# Substitutions in an antibody Fv modelled against a bacterial repeat domain-containing protein

The target was a bacterial repeat domain-containing protein from a Verrucomicrobiota bacterium.

Target sequence: MWLNWSDSGAISHTVAPTTNKTYTATFKTQYHLTMTHGTGGTVSPMSGWKNGGTAISISAMPASGFSFTNWNGSGTGSYSGSNNPASITMGGPITETATFTHN

Starting Fv, numbered sequentially along each chain: VH: EVKLEESGGGLVQAGGSMKLSCVASGFTFSVKKMNWVRQSPEKGLEWVAEILDQNQNYATHYAESVKGRFSISRDDSRSTVYLQMNNLRAEDTGIYYCTRYEYDGSKMKYYWGQGTSVTVSS VL: DIVLTQSPASLAVSPGQRATISCRPSESLDGGYFYYLNWFQQKPGQPPKLLIYAASKLESGVPARFTGSGSGTDFSLNIHPMEEDDIAMYFCQQTQYIPYTFGGGTKLEIK

The predicted pose of the binder on its target:
Amino acid sequence: MWLNWSDSGAISHTVAPTTNKTYTATFKTQYHLTMTHGTGGTVSPMSGWKNGGTAISISAMPASGFSFTNWNGSGTGSYSGSNNPASITMGGPITETATFTHN
Amino acid sequence: EVKLEESGGGLVQAGGSMKLSCVASGFTFSVKKMNWVRQSPEKGLEWVAEILDQNQNYATHYAESVKGRFSISRDDSRSTVYLQMNNLRAEDTGIYYCTRYEYDGSKMKYYWGQGTSVTVSS
Amino acid sequence: DIVLTQSPASLAVSPGQRATISCRPSESLDGGYFYYLNWFQQKPGQPPKLLIYAASKLESGVPARFTGSGSGTDFSLNIHPMEEDDIAMYFCQQTQYIPYTFGGGTKLEIK
């Protein structure tokens, strides 16, 4: 097995017999998910930072007298279409907008 | 009326393979994502896999415990979802349910089949 | 993975009294205007049946004596008044993040 380690906030190596601590920095890339909606309903989840590569369910909940029309998404891993719920995968910054139509 | 009917379970030896089927009716299958969930006394309910619909290019997701061994697929012309299970292990023993859920307006609808039993012997 | 810790594992309740079952996710669920937290009832030999979705919304055909509440990392199912027909296993489920996960279950019995 090949192990290459750095003690400066990188991967630790396994050979320090009396070293009290090995510090390993693990970095998680995060991308911002922006969730918005037009008049006539709500969306979930809330906007916020999400770990990269995470698959997330998004849902739109129409208010009384409205119907869900579609998602309009942008960014890598976004969804555009009429599925509700829909799945997105955080491959970069994503914006998803739900549209509703008055009945 | 939505119906989900699983089949293909039975007894199989460890290391063996088995393919489960779930025939769906009462909805437009091609536009719905589908899931497999299994249940055992030791682990309870455990999500296994999902396959998305045509609008998301039939993308698949798997539980880590089955990744690389199980393959979910679908045939929209037959309204059927499949679960190919390879290299089976004792911990795969359980009842396998085909499930689907969606929001119909502001209401959720969640459907389960009756399940098909899988027993993996050592 | 989001672990859902249900408590208690088993509960016995006298008819007419209140049963309360807790579900605690290992990470806060992102709630917006609703949460991806469901409650199921399961009787022997049957698949699970949806009772409550979005943490607090009652499924059609489910008696009003079932109520769901909570937010973030602390959710509960309440049954009042307890009836003999409510003897079953109860499970919570989150569908916010893949993998979808279930609680370990709570066996509800008549005291």

All structures and effects on binding were computational predictions, not measurements.

## 1. VL p.Ile98Ala

VL Ile98, in CDR-L3, lay against target Ala55 and shared a backbone hydrogen bond with it. The alanine variant was predicted to bind better and became the baseline. The bond survived without the side-chain contact, suggesting that bulk was unnecessary, although the contacts did not explain the gain.

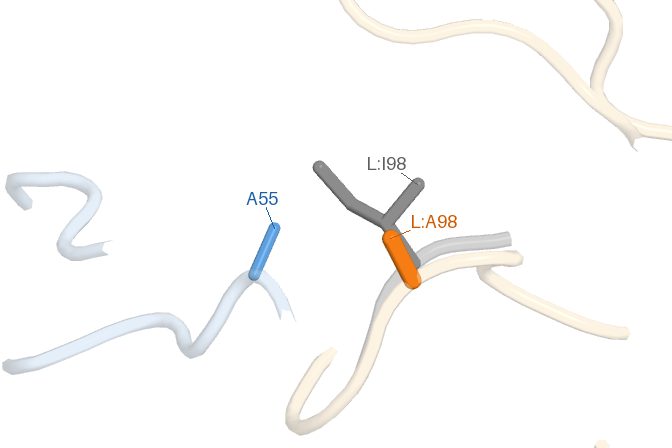
VL p.Ile98Ala beside target Ala55, with the old side chain gray, the new one orange and target residues blue. In every panel, a dashed line is a polar contact in that particular model; the discussion ignores those that don't recur across predictions.

## 2. VL p.Asp30Ser + VL p.Gln96Arg

VL Asp30 (CDR-L1) grazed target Met46, while VL Gln96 (CDR-L3) touched target Pro45 and bonded backbone to backbone with Ser57. The substitutions left the predicted hold far looser than the baseline's. No reliable pose emerged. Added positive charge near target Lys50 may have been unfavorable.

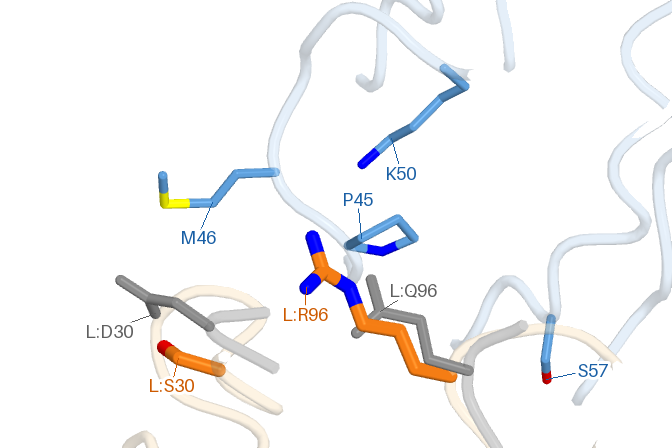
VL p.Asp30Ser + VL p.Gln96Arg with target Pro45, Met46, Lys50 and Ser57.

## 3. VL p.Tyr36Arg + VL p.Ala98Pro

VL Tyr36 (CDR-L1) rested against target Ser57 and hydrogen-bonded to Ser59; VL Ala98 bonded to the target Ala55 backbone. Relative to the baseline, the pair made a poorer predicted binder. Arginine bonded to target Ser44 and Ser57, but CDR-L3 lost backbone bonds to Ala55 and Ser57. Proline, lacking an amide hydrogen, plausibly disrupted this strand pairing.

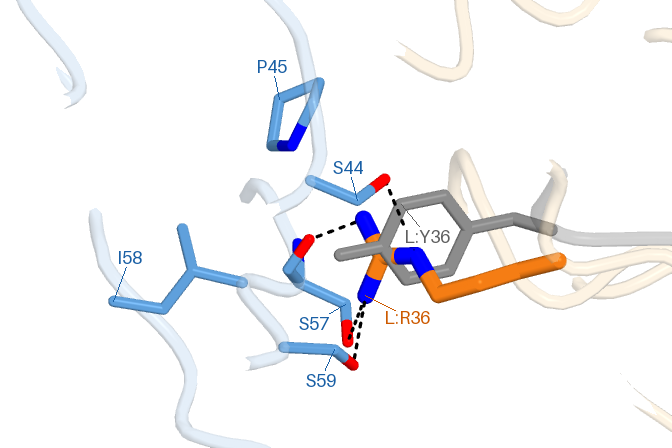
VL p.Tyr36Arg with target Ser44, Ser57 and Ser59.

## 4. VH p.Tyr103Trp + VH p.Gly105Asp

In CDR-H3, VH Tyr103 contacted target Met61 and VH Gly105 brushed target Pro62. The variant was expected to bind more weakly than the baseline. Tryptophan added contacts with target Ser59, Asn84 and Pro85, whereas aspartate found no stable partner. The contacts did not explain the decline.

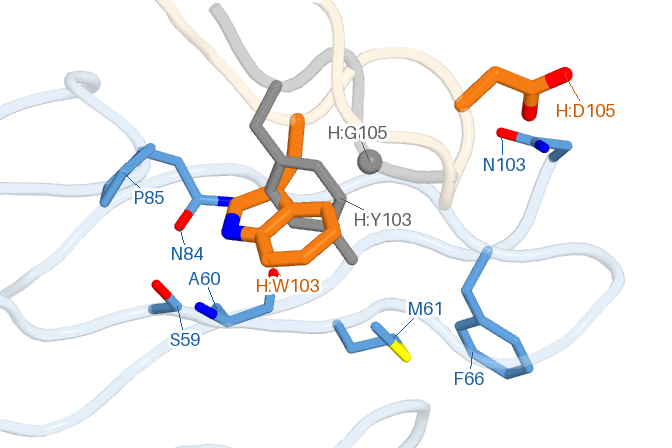
VH p.Tyr103Trp + VH p.Gly105Asp with target Ser59, Met61, Asn84 and Pro85.

## 5. VL p.Tyr33Asn + VL p.Gln96Tyr

VL Tyr33 (CDR-L1) lay against target Thr42, and VL Gln96 against target Pro45. The variant was predicted to bind far better, and both substitutions entered the baseline. Asparagine hydrogen-bonded to target Thr42 and the Val43 backbone, while tyrosine spanned Pro45 and Ile56 and kept the Ser57 backbone bond. Elsewhere, VH gained bonds to target Asn83 and Asn84, and VL lost bonds to Ser44 and Ser59. Better polar pairing, broader hydrophobic contact or both may have helped.

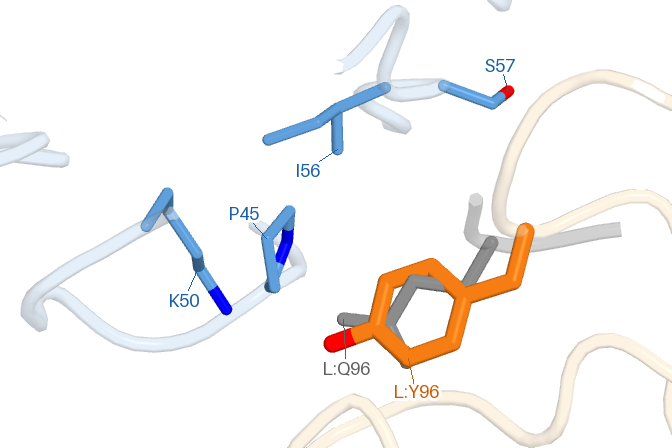
VL p.Gln96Tyr with target Pro45, Lys50, Ile56 and Ser57.

## 6. VL p.Phe34Met + VL p.Ala98Thr

VL Phe34 (CDR-L1) touched target Ser44 and Met61, and VL Ala98 paired with target Ala55. The substitutions left the modelled hold about as it was and were not retained. Methionine kept both contacts, apparently an adequate hydrophobic replacement. Threonine added a bond to target Ala55, while VL Tyr97 lost contact with target Thr54.

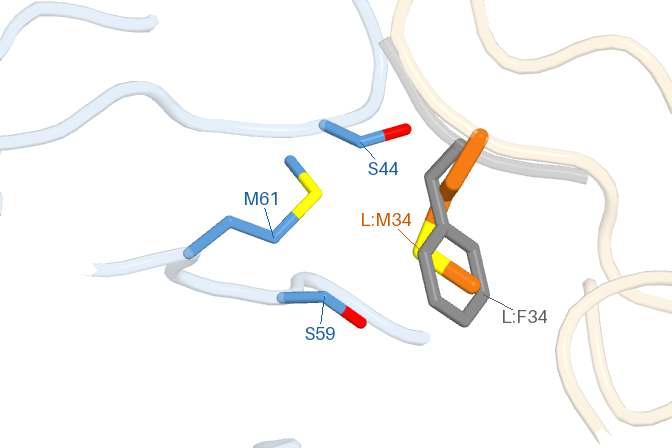
VL p.Phe34Met with target Ser44, Ser59 and Met61.

## 7. VH p.Tyr103Lys

VH Tyr103 now lay across target Asn84 and Pro85, with a backbone bond to Asn84. Lysine made the Fv a poorer predicted binder than the baseline. It preserved the target Asn84 interactions but lost Pro85, which VH Met108 touched instead. A flexible, charged chain probably covered the proline less well than a ring.

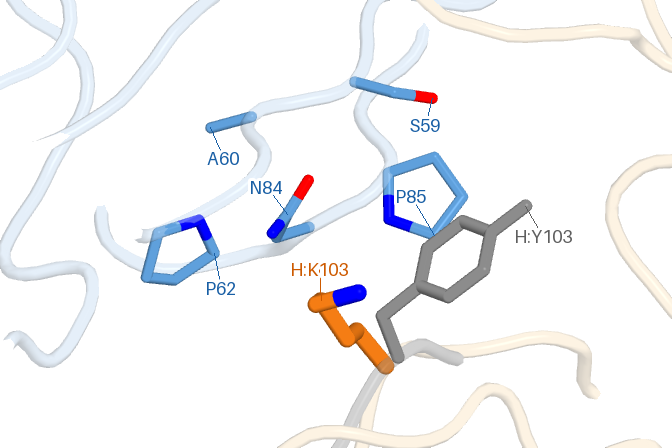
VH p.Tyr103Lys with target Ser59, Asn84 and Pro85.

## 8. VH p.Tyr103His + VL p.Tyr100Gly

VH Tyr103 covered target Asn84 and Pro85, whereas VL Tyr100 (CDR-L3) only skimmed target Ser87. Expected binding was on par with the baseline, which stood. Histidine kept both contacts and bonded to target Ser59; glycine made no lasting contact, and CDR-L1 lost bonds to target Val43 and Met46. Gains and losses may have cancelled.

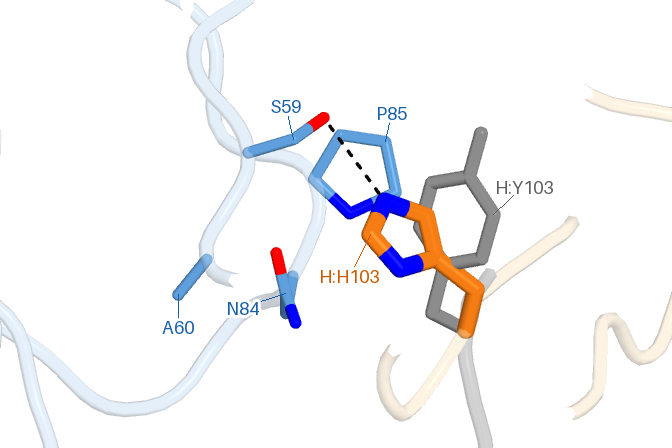
VH p.Tyr103His with target Ser59, Asn84 and Pro85.

## 9. VH p.Glu50Met + VL p.Ala98Leu

VH Glu50 (CDR-H2) scarcely reached target Ser87, and VL Ala98 paired with target Ala55. The variant brought no clear predicted gain or loss and was set aside. Methionine remained peripheral, and leucine added side-chain contact with target Ala55. Lost VL contacts with target Thr42, Val43 and Ile56 possibly offset new bonds to Ser59 and Pro85.

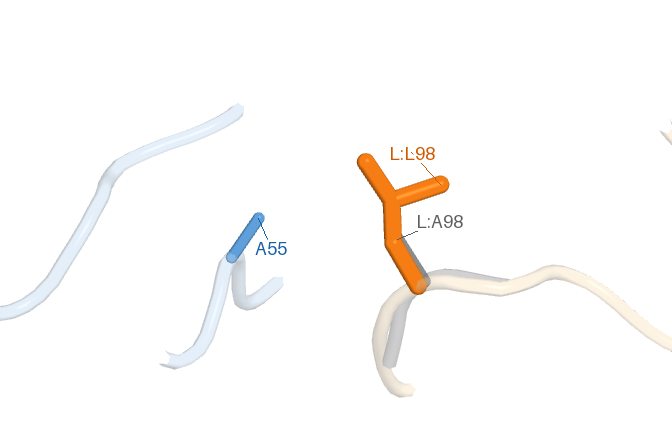
VL p.Ala98Leu with target Ala55.

## 10. VL p.Phe34Tyr

VL Phe34 sat against target Ser44 and Met61. Tyrosine left the predicted hold looser than the baseline's. The ring kept target Met61 but exchanged Ser44 for Ser59, suggesting that accommodating the hydroxyl cost a useful contact.

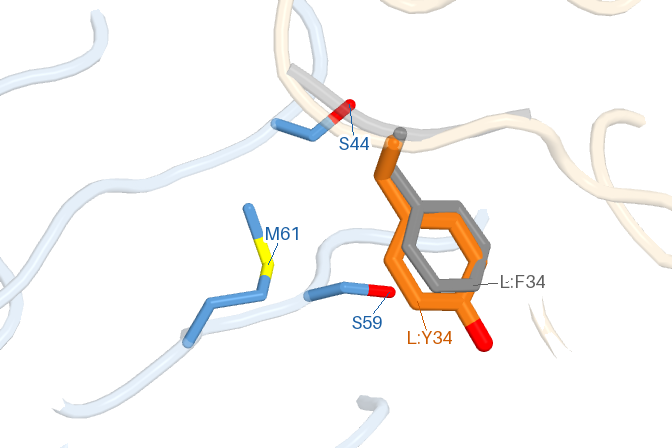
VL p.Phe34Tyr with target Ser44, Ser59 and Met61.

## 11. VL p.Tyr96Phe + VL p.Tyr100Leu

VL Tyr96 bridged target Pro45 and Ile56, and VL Tyr100 grazed target Ser87. Relative to the baseline, the pair made a much poorer predicted binder. Phenylalanine lost target Ile56, leucine had no stable contact, and VL Tyr36 lost its bond to target Ser57. Glycine at VL 100 had been tolerated in variant 8, which pointed tentatively to the change at VL 96.

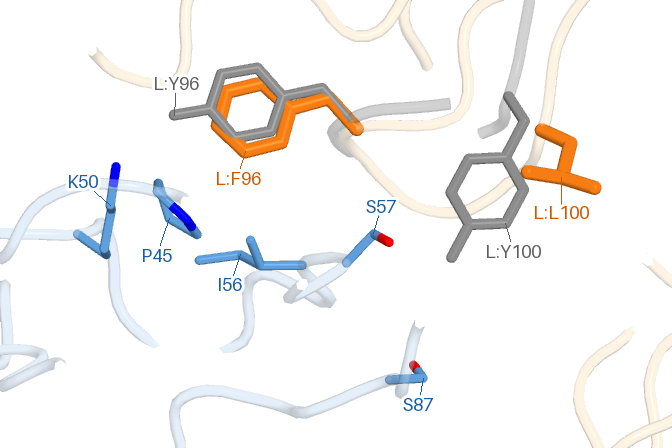
VL p.Tyr96Phe + VL p.Tyr100Leu with target Pro45, Ile56, Ser57 and Ser87.

## 12. VL p.Asn33Leu + VL p.Phe34Tyr

VL Asn33 hydrogen-bonded to target Thr42 and Val43, and VL Phe34 touched target Ser44 and Met61. The variant was expected to bind far more weakly than the baseline. Leucine touched target Thr42 but formed neither bond, and tyrosine kept only Met61. The decline exceeded that for tyrosine alone, suggesting that the asparagine's bonds mattered.

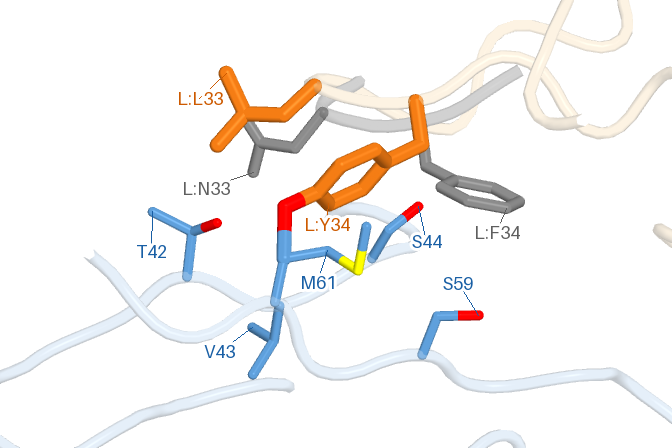
VL p.Asn33Leu + VL p.Phe34Tyr with target Thr42, Val43, Ser44 and Met61.

## 13. VH p.Tyr103His + VL p.Phe34Glu

VH Tyr103 contacted target Asn84 and Pro85; VL Phe34 contacted target Ser44 and Met61. The variant was predicted to bind far worse and was dropped. Histidine traded target Pro85 for Pro62, and glutamate retained only Met61. Because histidine had been tolerated in variant 8, a charge beside the hydrophobic methionine seemed the likelier cause.

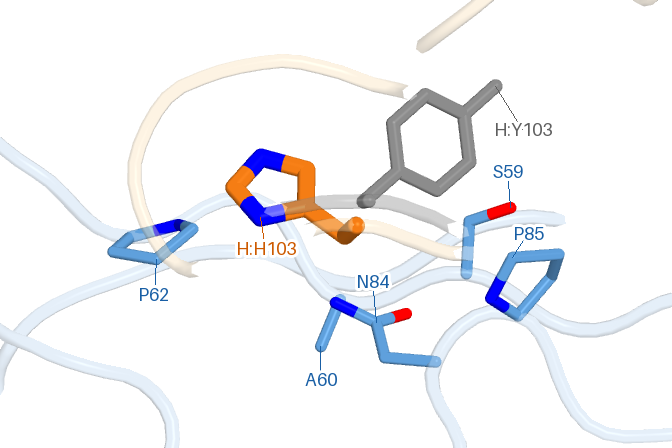
VH p.Tyr103His with target Pro62, Asn84 and Pro85.

## 14. VH p.Tyr101Asn + VL p.Ala98Leu

VH Tyr101 (CDR-H3) rested on target Pro85, and VL Ala98 paired with target Ala55. The substitutions left the computed hold much looser than the baseline's. Asparagine hardly reached target Pro85, while leucine made the same contacts as in the neutral variant 9. Loss of aromatic cover over the proline was therefore the probable cause.

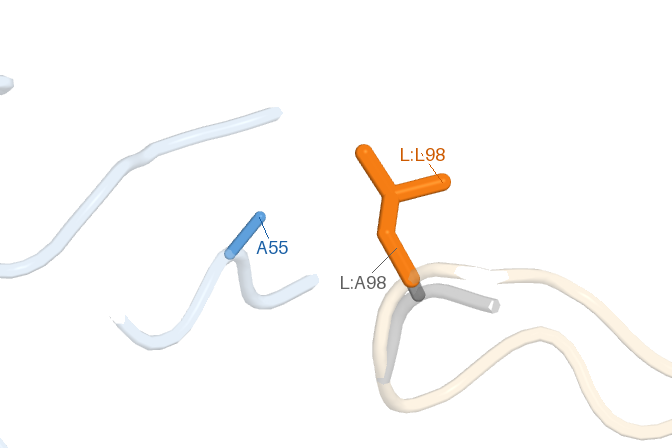
VL p.Ala98Leu beside target Ala55.

## 15. VH p.Glu50Asp + VH p.Tyr103Phe

VH Glu50 brushed target Ser87, and VH Tyr103 covered target Asn84 and Pro85. Together the substitutions made a better predicted binder, which became the baseline. Aspartate had no persistent target contact, and phenylalanine preserved the tyrosine's interactions. The hydroxyl appeared dispensable, but the contacts did not reveal which substitution helped or why.

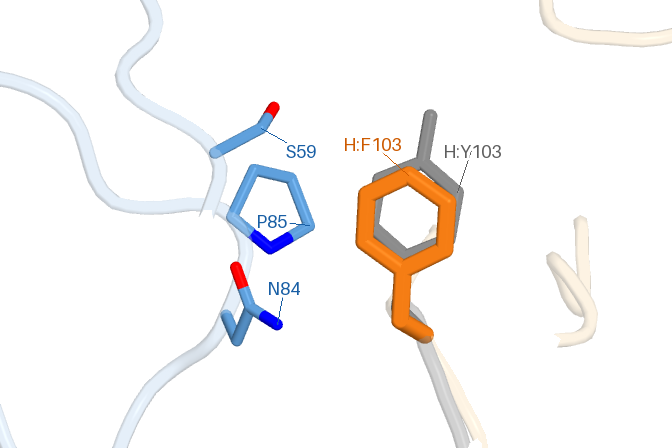
VH p.Tyr103Phe with target Ser59, Asn84 and Pro85.

## 16. VH p.Phe103Ile + VL p.Gly31Tyr

VH Phe103 lay on target Asn84 and Pro85, and the VL Gly31 backbone (CDR-L1) bonded to target Ser44 and Met46. Expected binding was far weaker than the baseline's. Isoleucine kept the ring's contacts. Tyrosine reached target Pro45 but lost the Met46 bond, and VL Asn33 lost contacts with target Thr42 and Val43. Replacing glycine may have distorted the loop.

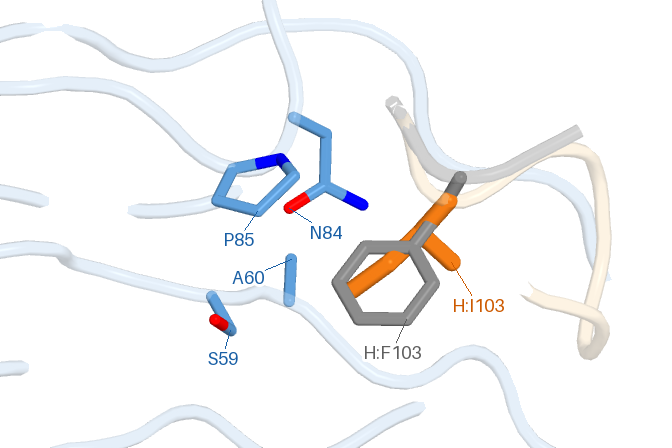
VH p.Phe103Ile with target Ser59, Asn84 and Pro85.

## 17. VL p.Phe34Tyr

In this baseline, VL Phe34 touched only target Met61. The tyrosine variant showed no clear predicted gain or loss and was not adopted. It kept that contact and, unlike in variant 10, had no target Ser44 contact to lose, which may explain the difference.

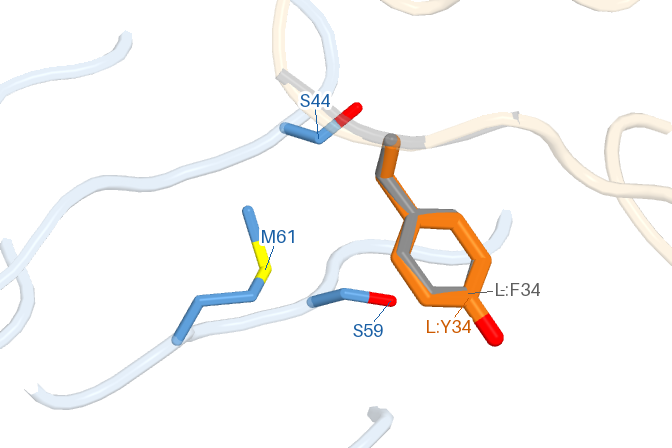
VL p.Phe34Tyr beside target Ser44, Ser59 and Met61.

## Final design and target preferences

The best design was variant 15, carrying VH p.Glu50Asp + VH p.Tyr103Phe + VL p.Tyr33Asn + VL p.Gln96Tyr + VL p.Ile98Ala. It was predicted to bind far better than the starting Fv, with a confidently modelled interface.

Final sequence: VH: EVKLEESGGGLVQAGGSMKLSCVASGFTFSVKKMNWVRQSPEKGLEWVADILDQNQNYATHYAESVKGRFSISRDDSRSTVYLQMNNLRAEDTGIYYCTRYEFDGSKMKYYWGQGTSVTVSS VL: DIVLTQSPASLAVSPGQRATISCRPSESLDGGNFYYLNWFQQKPGQPPKLLIYAASKLESGVPARFTGSGSGTDFSLNIHPMEEDDIAMYFCQQTYYAPYTFGGGTKLEIK

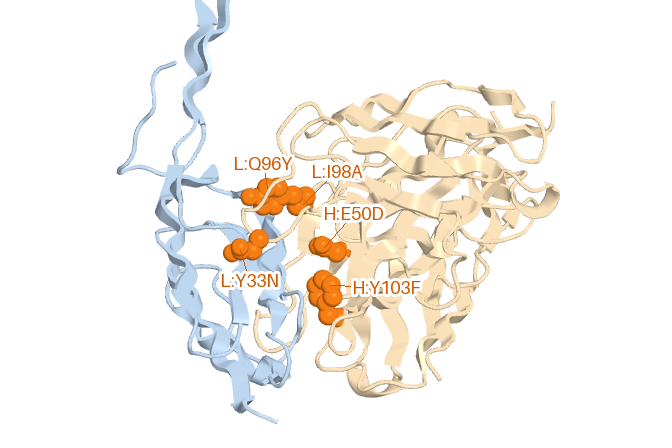
The final complex, with the target pale blue, the Fv pale orange and side chains differing from the start as orange spheres.

The predictions favored backbone pairing of VL 96 and VL 98 with the target strand at Ser57 and Ala55, with tyrosine at VL 96 covering target Pro45 and Ile56 and alanine sufficing at VL 98. In CDR-L1, they favored glycine at VL 31, a hydrogen-bonding asparagine at VL 33, a hydrophobic residue at VL 34 against target Met61, and VL Tyr36 beside target Ser44 and Ser57. Target Pro85 was best served by aromatic rings at VH 101 and VH 103.

Lysine at VH 103 was disfavored on its own, and tyrosine at VL 34 was neutral at best. Paired substitutions argued less directly against proline at VL 98, arginine or phenylalanine at VL 96, glutamate at VL 34, leucine at VL 33, bulk at VL 31 and a small polar residue at VH 101.